A binder for the AlpA family transcriptional regulator of Lentibacter algarum faces a helical surface on which nonpolar side chains lie among charged ones. Burying the former is favorable, but stripping water from the latter carries a cost, and a 73-residue minibinder must balance the two while holding its own fold. All structures and outcomes described here are computed, and none is measured.

Target sequence: MSKITYIALDKVLNRVDGSKSTIYAKMGEGLFPSSIKIGDRRVVWIEHEIDAMTRAYLSCPSQEELKAIVKTLETKRLEVEVSDVR

Starting binder sequence: SKEEERRRKRREKLRKEMKEELRKEQEENGVSDEIVEGAEAQFSSILESVGANFSSSFIPILAPILIALYEQQ

The two are predicted to dock like this:
Amino acid sequence: MSKITYIALDKVLNRVDGSKSTIYAKMGEGLFPSSIKIGDRRVVWIEHEIDAMTRAYLSCPSQEELKAIVKTLETKRLEVEVSDVR
Amino acid sequence: SKEEERRRKRREKLRKEMKEELRKEQEENGVSDEIVEGAEAQFSSILESVGANFSSSFIPILAPILIALYEQQ
Repeated sequence: MSKITYIALDKVLNRVDGSKSTIYAKMGEGLFPSSIKIGDRRVVWIEHEIDAMTRAYLSCPSQEELKAIVKTLETKRLEVEVSDVR
Repeated sequence: SKEEERRRKRREKLRKEMKEELRKEQEENGVSDEIVEGAEAQFSSILESVGANFSSSFIPILAPILIALYEQQ
């Protein structure tokens, strides 16, 4: 398993070209991967999930297609976390 | 019904197209059979959620995404 890279909001916004309010609205709708809280004050995203979203946007996917991709990414992140704990 | 049969045939066609795309990726990038099988199974789950309206033009975009997800297992 390769190392998981986490990125903060500023890097997310550079890659998906949006605003903070837009990203959080999409997260609430299941159209963007959920962030992860680290400690009390840090909020990050998984880099490969953000990269997957930028690739998906190239094909102009439907909302249903986007929701399915996001669900897939979030489900797989949980499986990776279990694998990394020893 | 005829509409259910058309949707079933559409989903089967989409699964075949994804399988071909995943095998192409496997040959180009040296991906293991296990990863390809996992990506194919995940695509079947996505088709159950999206249905026959899934765009075939999204297959070349989705295939490398699924492979990358299973390589991180």

The starting binder, which cannot be placed on the target with confidence, is the first running best.

## Design 1

I46→V/N53→Y/Q73→N alters the binder's second helix, the following loop and the C-terminus, none of which has reliable contacts yet. This binder is predicted to bind more weakly than the running best. Its placement is also uncertain, so no contact explains the decline, and the substitutions are dropped.

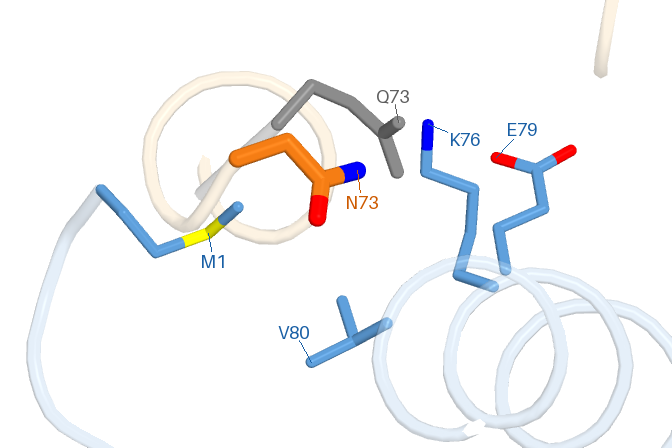
Q73→N is shown with target M1, K76, E79 and V80, with the old side chain gray, the new one orange and target residues blue. Each close-up shows one of several predicted models, with close polar atoms joined by dashes; the text follows the consensus of the predictions, so the two can differ.

## Design 2

S49→Q lengthens a polar side chain in binder helix 2, where the serine has no established partner. The calculations indicate that it is roughly neutral toward complex formation. The binding mode remains undefined, and the serine stays.

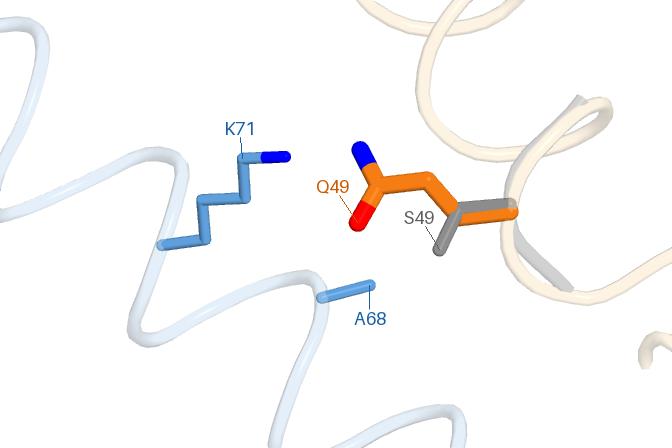
S49→Q is shown with target A68 and K71.

## Design 3

Q42→M replaces an amide in binder helix 2, again without known contacts, by a nonpolar thioether. The result is a predicted loss of affinity. With neither complex reliably modelled, the cause is unclear, and the substitution is not kept.

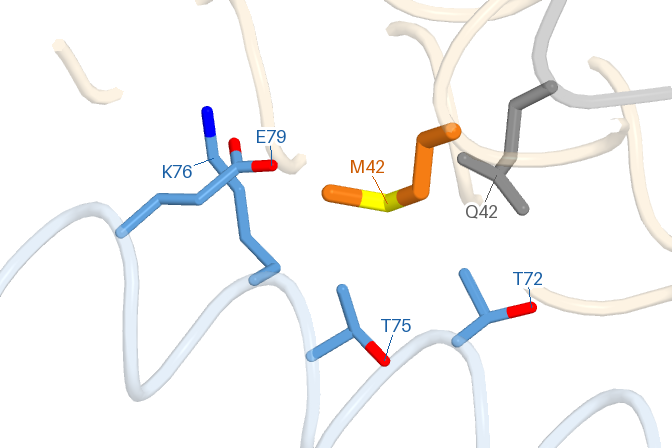
Q42→M is shown with target T72, T75, K76 and E79.

## Design 4

A68→D puts a carboxylate in binder helix 3, in place of an alanine with no assignable contacts. This binder is predicted to bind more strongly than the running best, and succeeds it. The complex now has a well-defined arrangement, in which binder D68 forms a salt bridge with target R55. Charge pairing plausibly fixes an orientation that a methyl group could not specify.

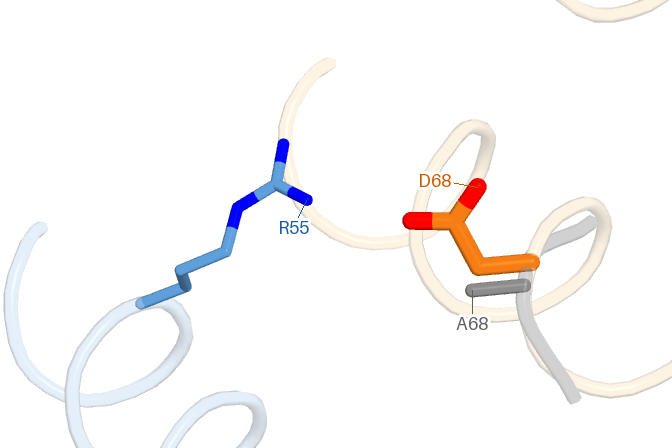
A68→D is shown with target R55.

## Design 5

L66→F/Q72→A changes binder helix 3, where L66 grazes target T72 and Q72 rests against target H48. The calculations indicate that the pair strongly disfavors complex formation, and it is rejected. The binder no longer docks reliably. The ring may crowd the interface, or the alanine may fall short of the histidine, but these effects cannot be separated.

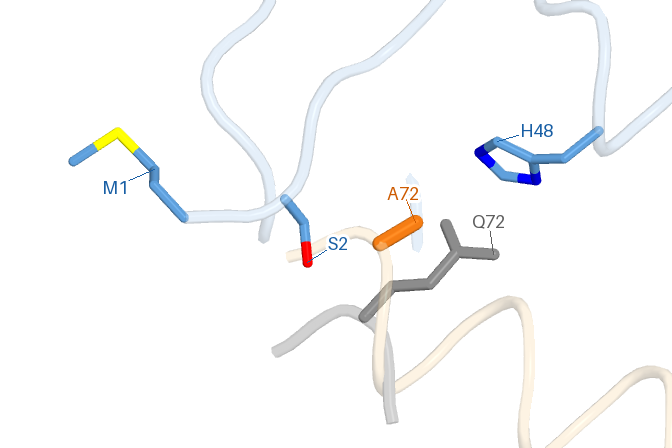
Q72→A is shown with target M1, S2 and H48.

## Design 6

I65→R introduces a positive charge in binder helix 3, where the isoleucine packs against target A52 and R55. A large loss of affinity is predicted. No dependable complex remains, probably because arginine both removes branched nonpolar packing and brings like charge close to target R55. The isoleucine is retained.

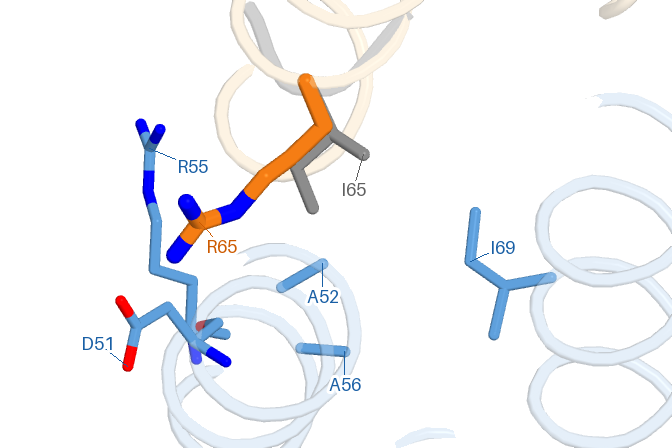
I65→R, laid onto the earlier design's pose, is shown with target D51, A52, R55, A56 and I69.

## Design 7

S57→R enlarges a residue early in binder helix 3 that makes only glancing contact with target S59. This binder is predicted to bind far more weakly than the running best and is discarded. Its position on the target becomes uncertain. So light a contact does not explain the size of the effect, although a long, charged side chain may be hard to accommodate here.

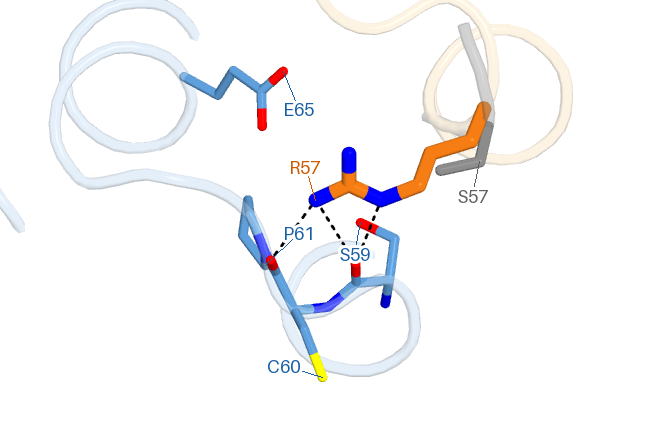
S57→R is shown with target S59, C60, P61 and E65.

## Design 8

Q72→F places an aromatic ring at the end of binder helix 3, where the glutamine lies against target H48. In the calculations, complex formation is about as favorable as before. The phenylalanine keeps that contact and reaches target S2, suggesting that the position needs no amide and has room for bulk. The substitution is not carried forward.

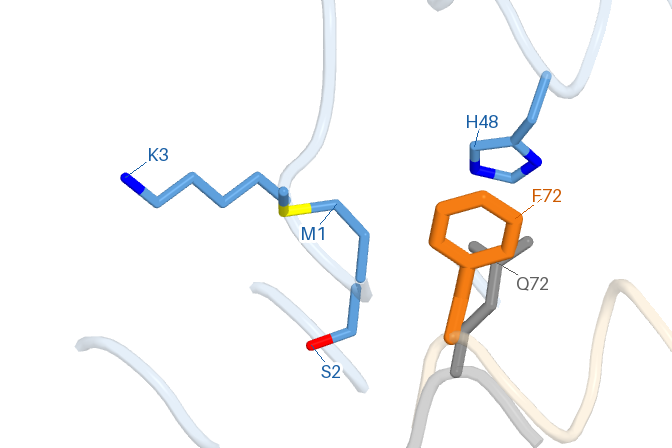
Q72→F is shown with target M1, S2, K3 and H48.

## Design 9

I46→M swaps a branched side chain in binder helix 2, lightly touching target A68 and T72, for a flexible one. Predicted affinity is near parity with the running best. The methionine packs against target A68 and I69, but binder V50 loses contact with target E65. The gain and loss may offset each other, and the isoleucine stays.

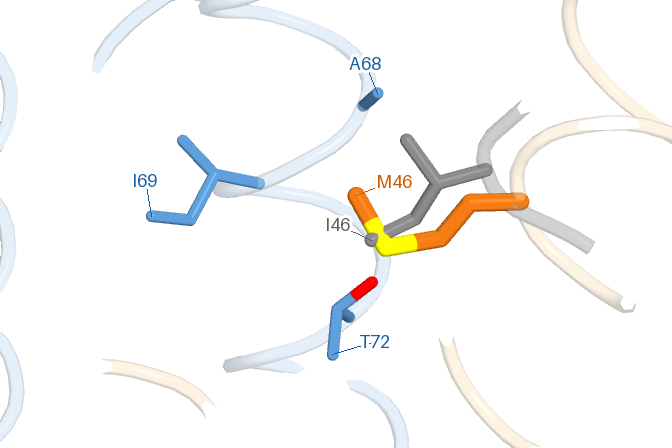
I46→M is shown with target A68, I69 and T72.

## Design 10

L69→V/E71→F alters binder helix 3, where L69 sits against target L73 and K76 while E71 just brushes target M1. This binder is predicted to bind more weakly than the running best, and neither substitution is kept. Its docking is unresolved. Valine is shorter than leucine and less suited to a helix, which may matter, but the phenylalanine could also be responsible.

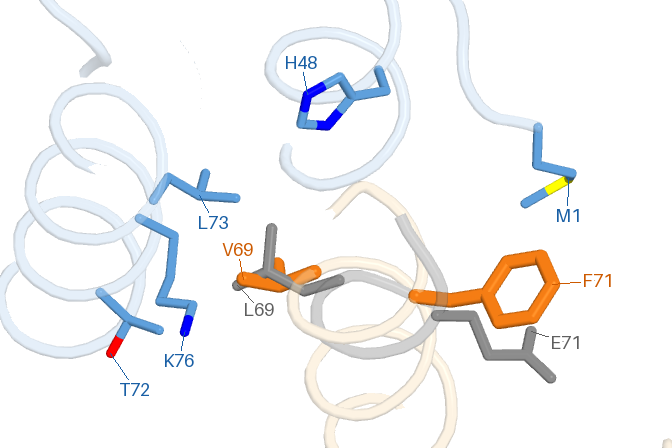
L69→V/E71→F is shown with target M1, H48, T72, L73 and K76.

## Design 11

F58→N exchanges a ring in binder helix 3, nestled among target A56, S59, P61 and E65, for a small amide. The calculations indicate that this strongly disfavors complex formation. The defined binding mode disappears, presumably because asparagine covers little of the patch and is costly to bury. The phenylalanine is retained.

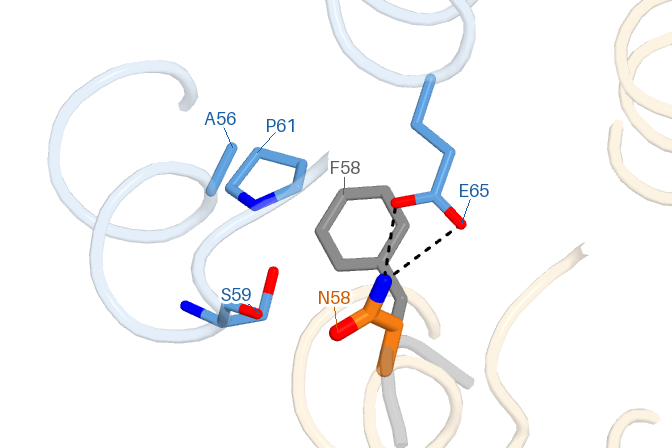
F58→N is shown with target A56, S59, P61 and E65.

## Design 12

F58→L/I61→V/L69→I makes three nonpolar exchanges in binder helix 3. F58 covers the patch just described, I61 contacts target S59, and L69 meets target L73 and K76. The variant shows a predicted loss of affinity and is set aside. It has no reliable placement, suggesting that shape matters as well as hydrophobicity, though no single substitution can be blamed from this design.

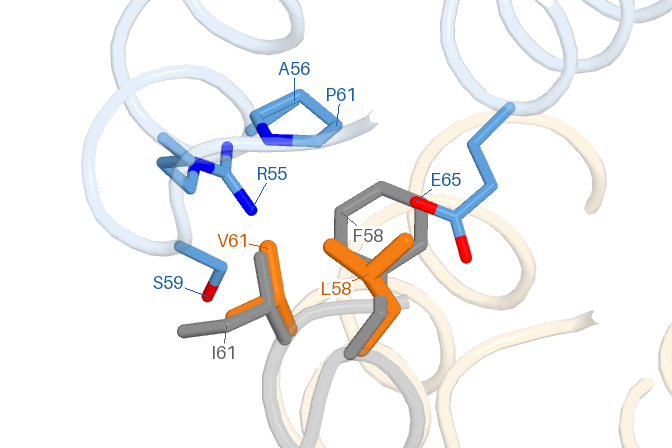
F58→L and I61→V are shown with target R55, A56, S59, P61 and E65.

## Design 13

F58→L now stands alone, replacing the binder ring that contacts target A56, S59, P61 and E65. This binder is predicted to bind more weakly than the running best, which is unchanged. Leucine by itself is enough to unsettle the docking. Its penalty is smaller than that of asparagine, so nonpolar character probably helps, while the broad ring supplies a fit that leucine lacks.

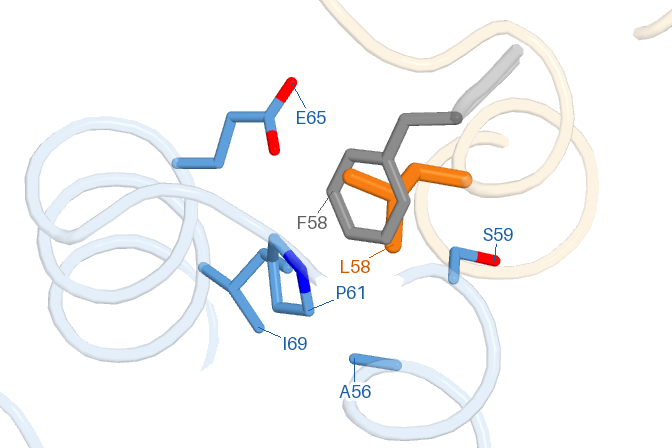
F58→L is shown with target A56, S59, P61, E65 and I69.

## Design 14

V50→K/Y70→E adds charges to the binder's loop and helix 3, where V50 leans on target E65 and Y70 on target K76. The calculations indicate that the pair strongly disfavors complex formation, and it is dropped. Although each new charge is opposite to its target neighbor, no credible complex emerges. The original residues may serve mainly by packing against the aliphatic stems of these side chains, but their contributions are not separated.

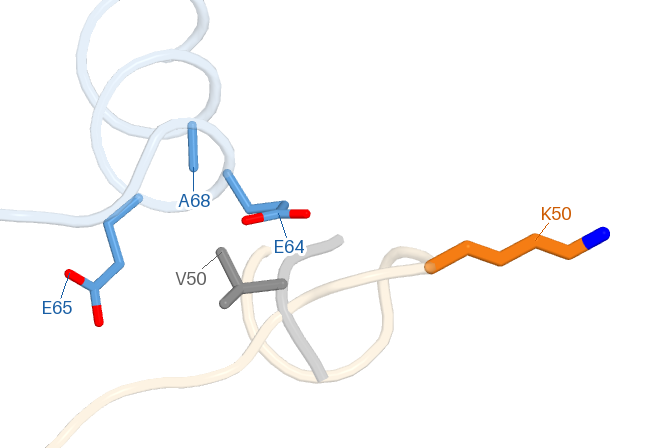
V50→K, laid onto the earlier design's pose, is shown with target E64, E65 and A68.

## Design 15

P64→D replaces a proline in binder helix 3 that packs against target R55. A large gain in affinity is predicted, making this the running best. Binder D64, one helical turn from D68, forms a salt bridge with target R55. Binder F58 gains contact with target I69, and binder I61 with target R55 and L58, while binder Q73 leaves target K76. Added charge pairing is a likely cause, and removing proline also restores a backbone amide hydrogen, which may let the helix settle better.

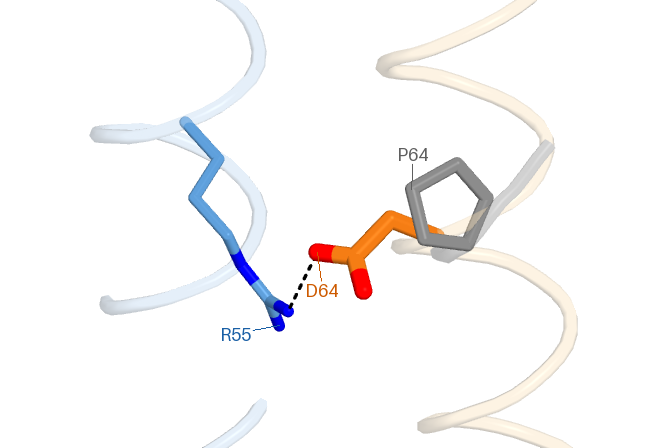
P64→D is shown with target R55.

## Design 16

S49→Q/Q72→M changes binder helices 2 and 3, where S49 skims target A68 and Q72 contacts target H48. This binder is predicted to bind more strongly than the running best, and both substitutions are carried forward. Binder Q49 now packs against target A68, and binder M72 against target S2 and H48. The extra packing may help, but neither substitution earns the credit alone. S49→Q was neutral in the starting binder, and phenylalanine at position 72 made the same contacts without predicted benefit.

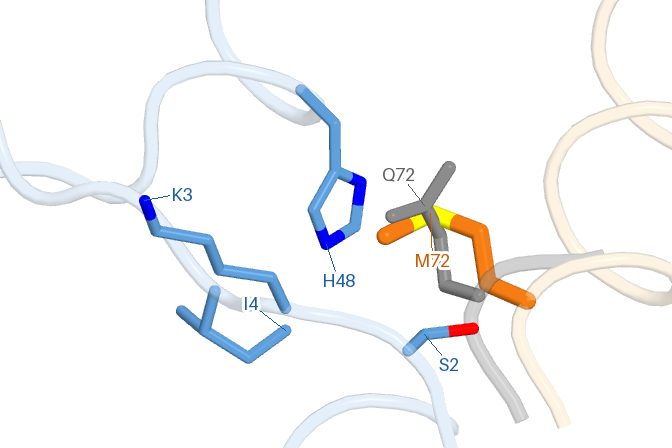
Q72→M is shown with target S2, K3, I4 and H48.

## Design 17

E20→A/Q42→M/I61→L spans all three binder helices. E20 has no persistent target contact, Q42 hydrogen-bonds to and packs against target T72, and I61 touches target R55, L58 and S59. The calculations indicate that the combination favors complex formation, and it becomes the running best.

Binder A20 remains out of steady contact, M42 lies against target T75 and K76, and L61 against target A56. Binder I46 shifts from target A68 to K71 and T72, binder V50 moves from target E64 to A68, and binder Q49 leaves target A68. This repacking may underlie the gain, which cannot be assigned to one substitution. Q42→M was unfavorable in the starting binder, so either its effect depends on context or the accompanying changes outweigh it.

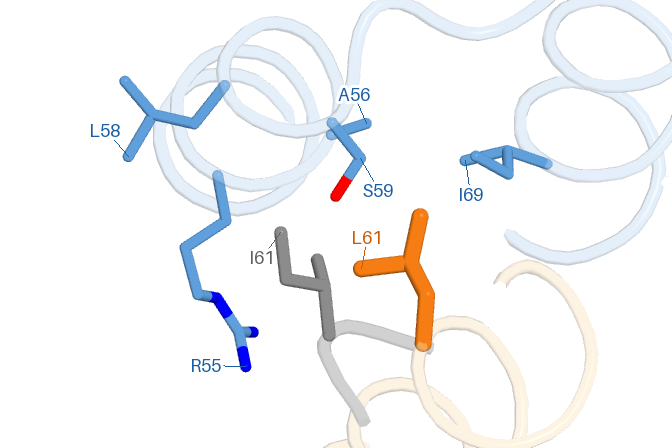
I61→L is shown with target R55, A56, L58, S59 and I69.

## Design 18

F58→R/L61→F/Q73→E alters binder helix 3 and the C-terminus. F58 now packs against target E65, A68 and I69, L61 against target A56, and Q73 against target K76. The variant shows a large predicted loss of affinity and is rejected. It cannot be docked with confidence. Removal of the ring at position 58 fits the earlier losses there, although the other substitutions may contribute.

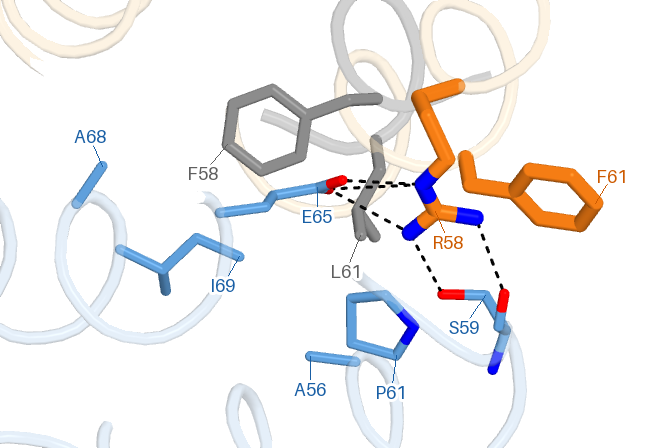
F58→R/L61→F is shown with target A56, S59, P61, E65, A68 and I69.

## The resulting binder

Design 17 is the overall best, carrying E20→A/Q42→M/S49→Q/I61→L/P64→D/A68→D/Q72→M. It has a confidently modelled interface and is predicted to bind far more strongly than the starting binder.

Final binder sequence: SKEEERRRKRREKLRKEMKAELRKEQEENGVSDEIVEGAEAMFSSILEQVGANFSSSFIPLLADILIDLYEMQ

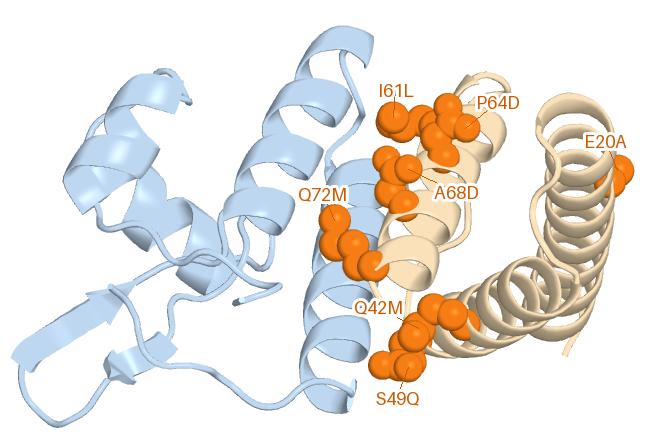
The whole final complex is shown with the target pale blue, the binder pale orange and side chains that differ from the start as orange spheres.

## What the target asks of a binder

The predictions favor acidic residues in binder helix 3 near target R55. Aspartates at binder positions 64 and 68 each improve the design as single substitutions, although only D68 retains its salt bridge in the final model.

Beyond that charge pair, they favor closely fitted nonpolar packing. Binder position 58 prefers phenylalanine, over target E65, A68 and I69. Aliphatic binder residues line the same helix, with L61 on target A56, I65 on target I69, L62 and L66 on target T72, and L69 on target L73 and K76. Binder Y70 and Q73 also meet target K76, while position 72 accepts glutamine, phenylalanine or methionine against target H48.

Binder M42, I46, Q49 and V50 provide further packing along the target helix from A68 to K76. In the binder's loop, F54 covers target E64, E65 and A68, the backbone at A52 and N53 hydrogen-bonds to target E64, and S55 hydrogen-bonds to target E65. Most of these residues are not varied singly in a well-placed binder, so their individual importance is less certain.

The predictions disfavor arginine at binder positions 57 and 65 and smaller residues at 58. They also caution against trading packing residues for charged ones merely because an opposite charge lies nearby on the target.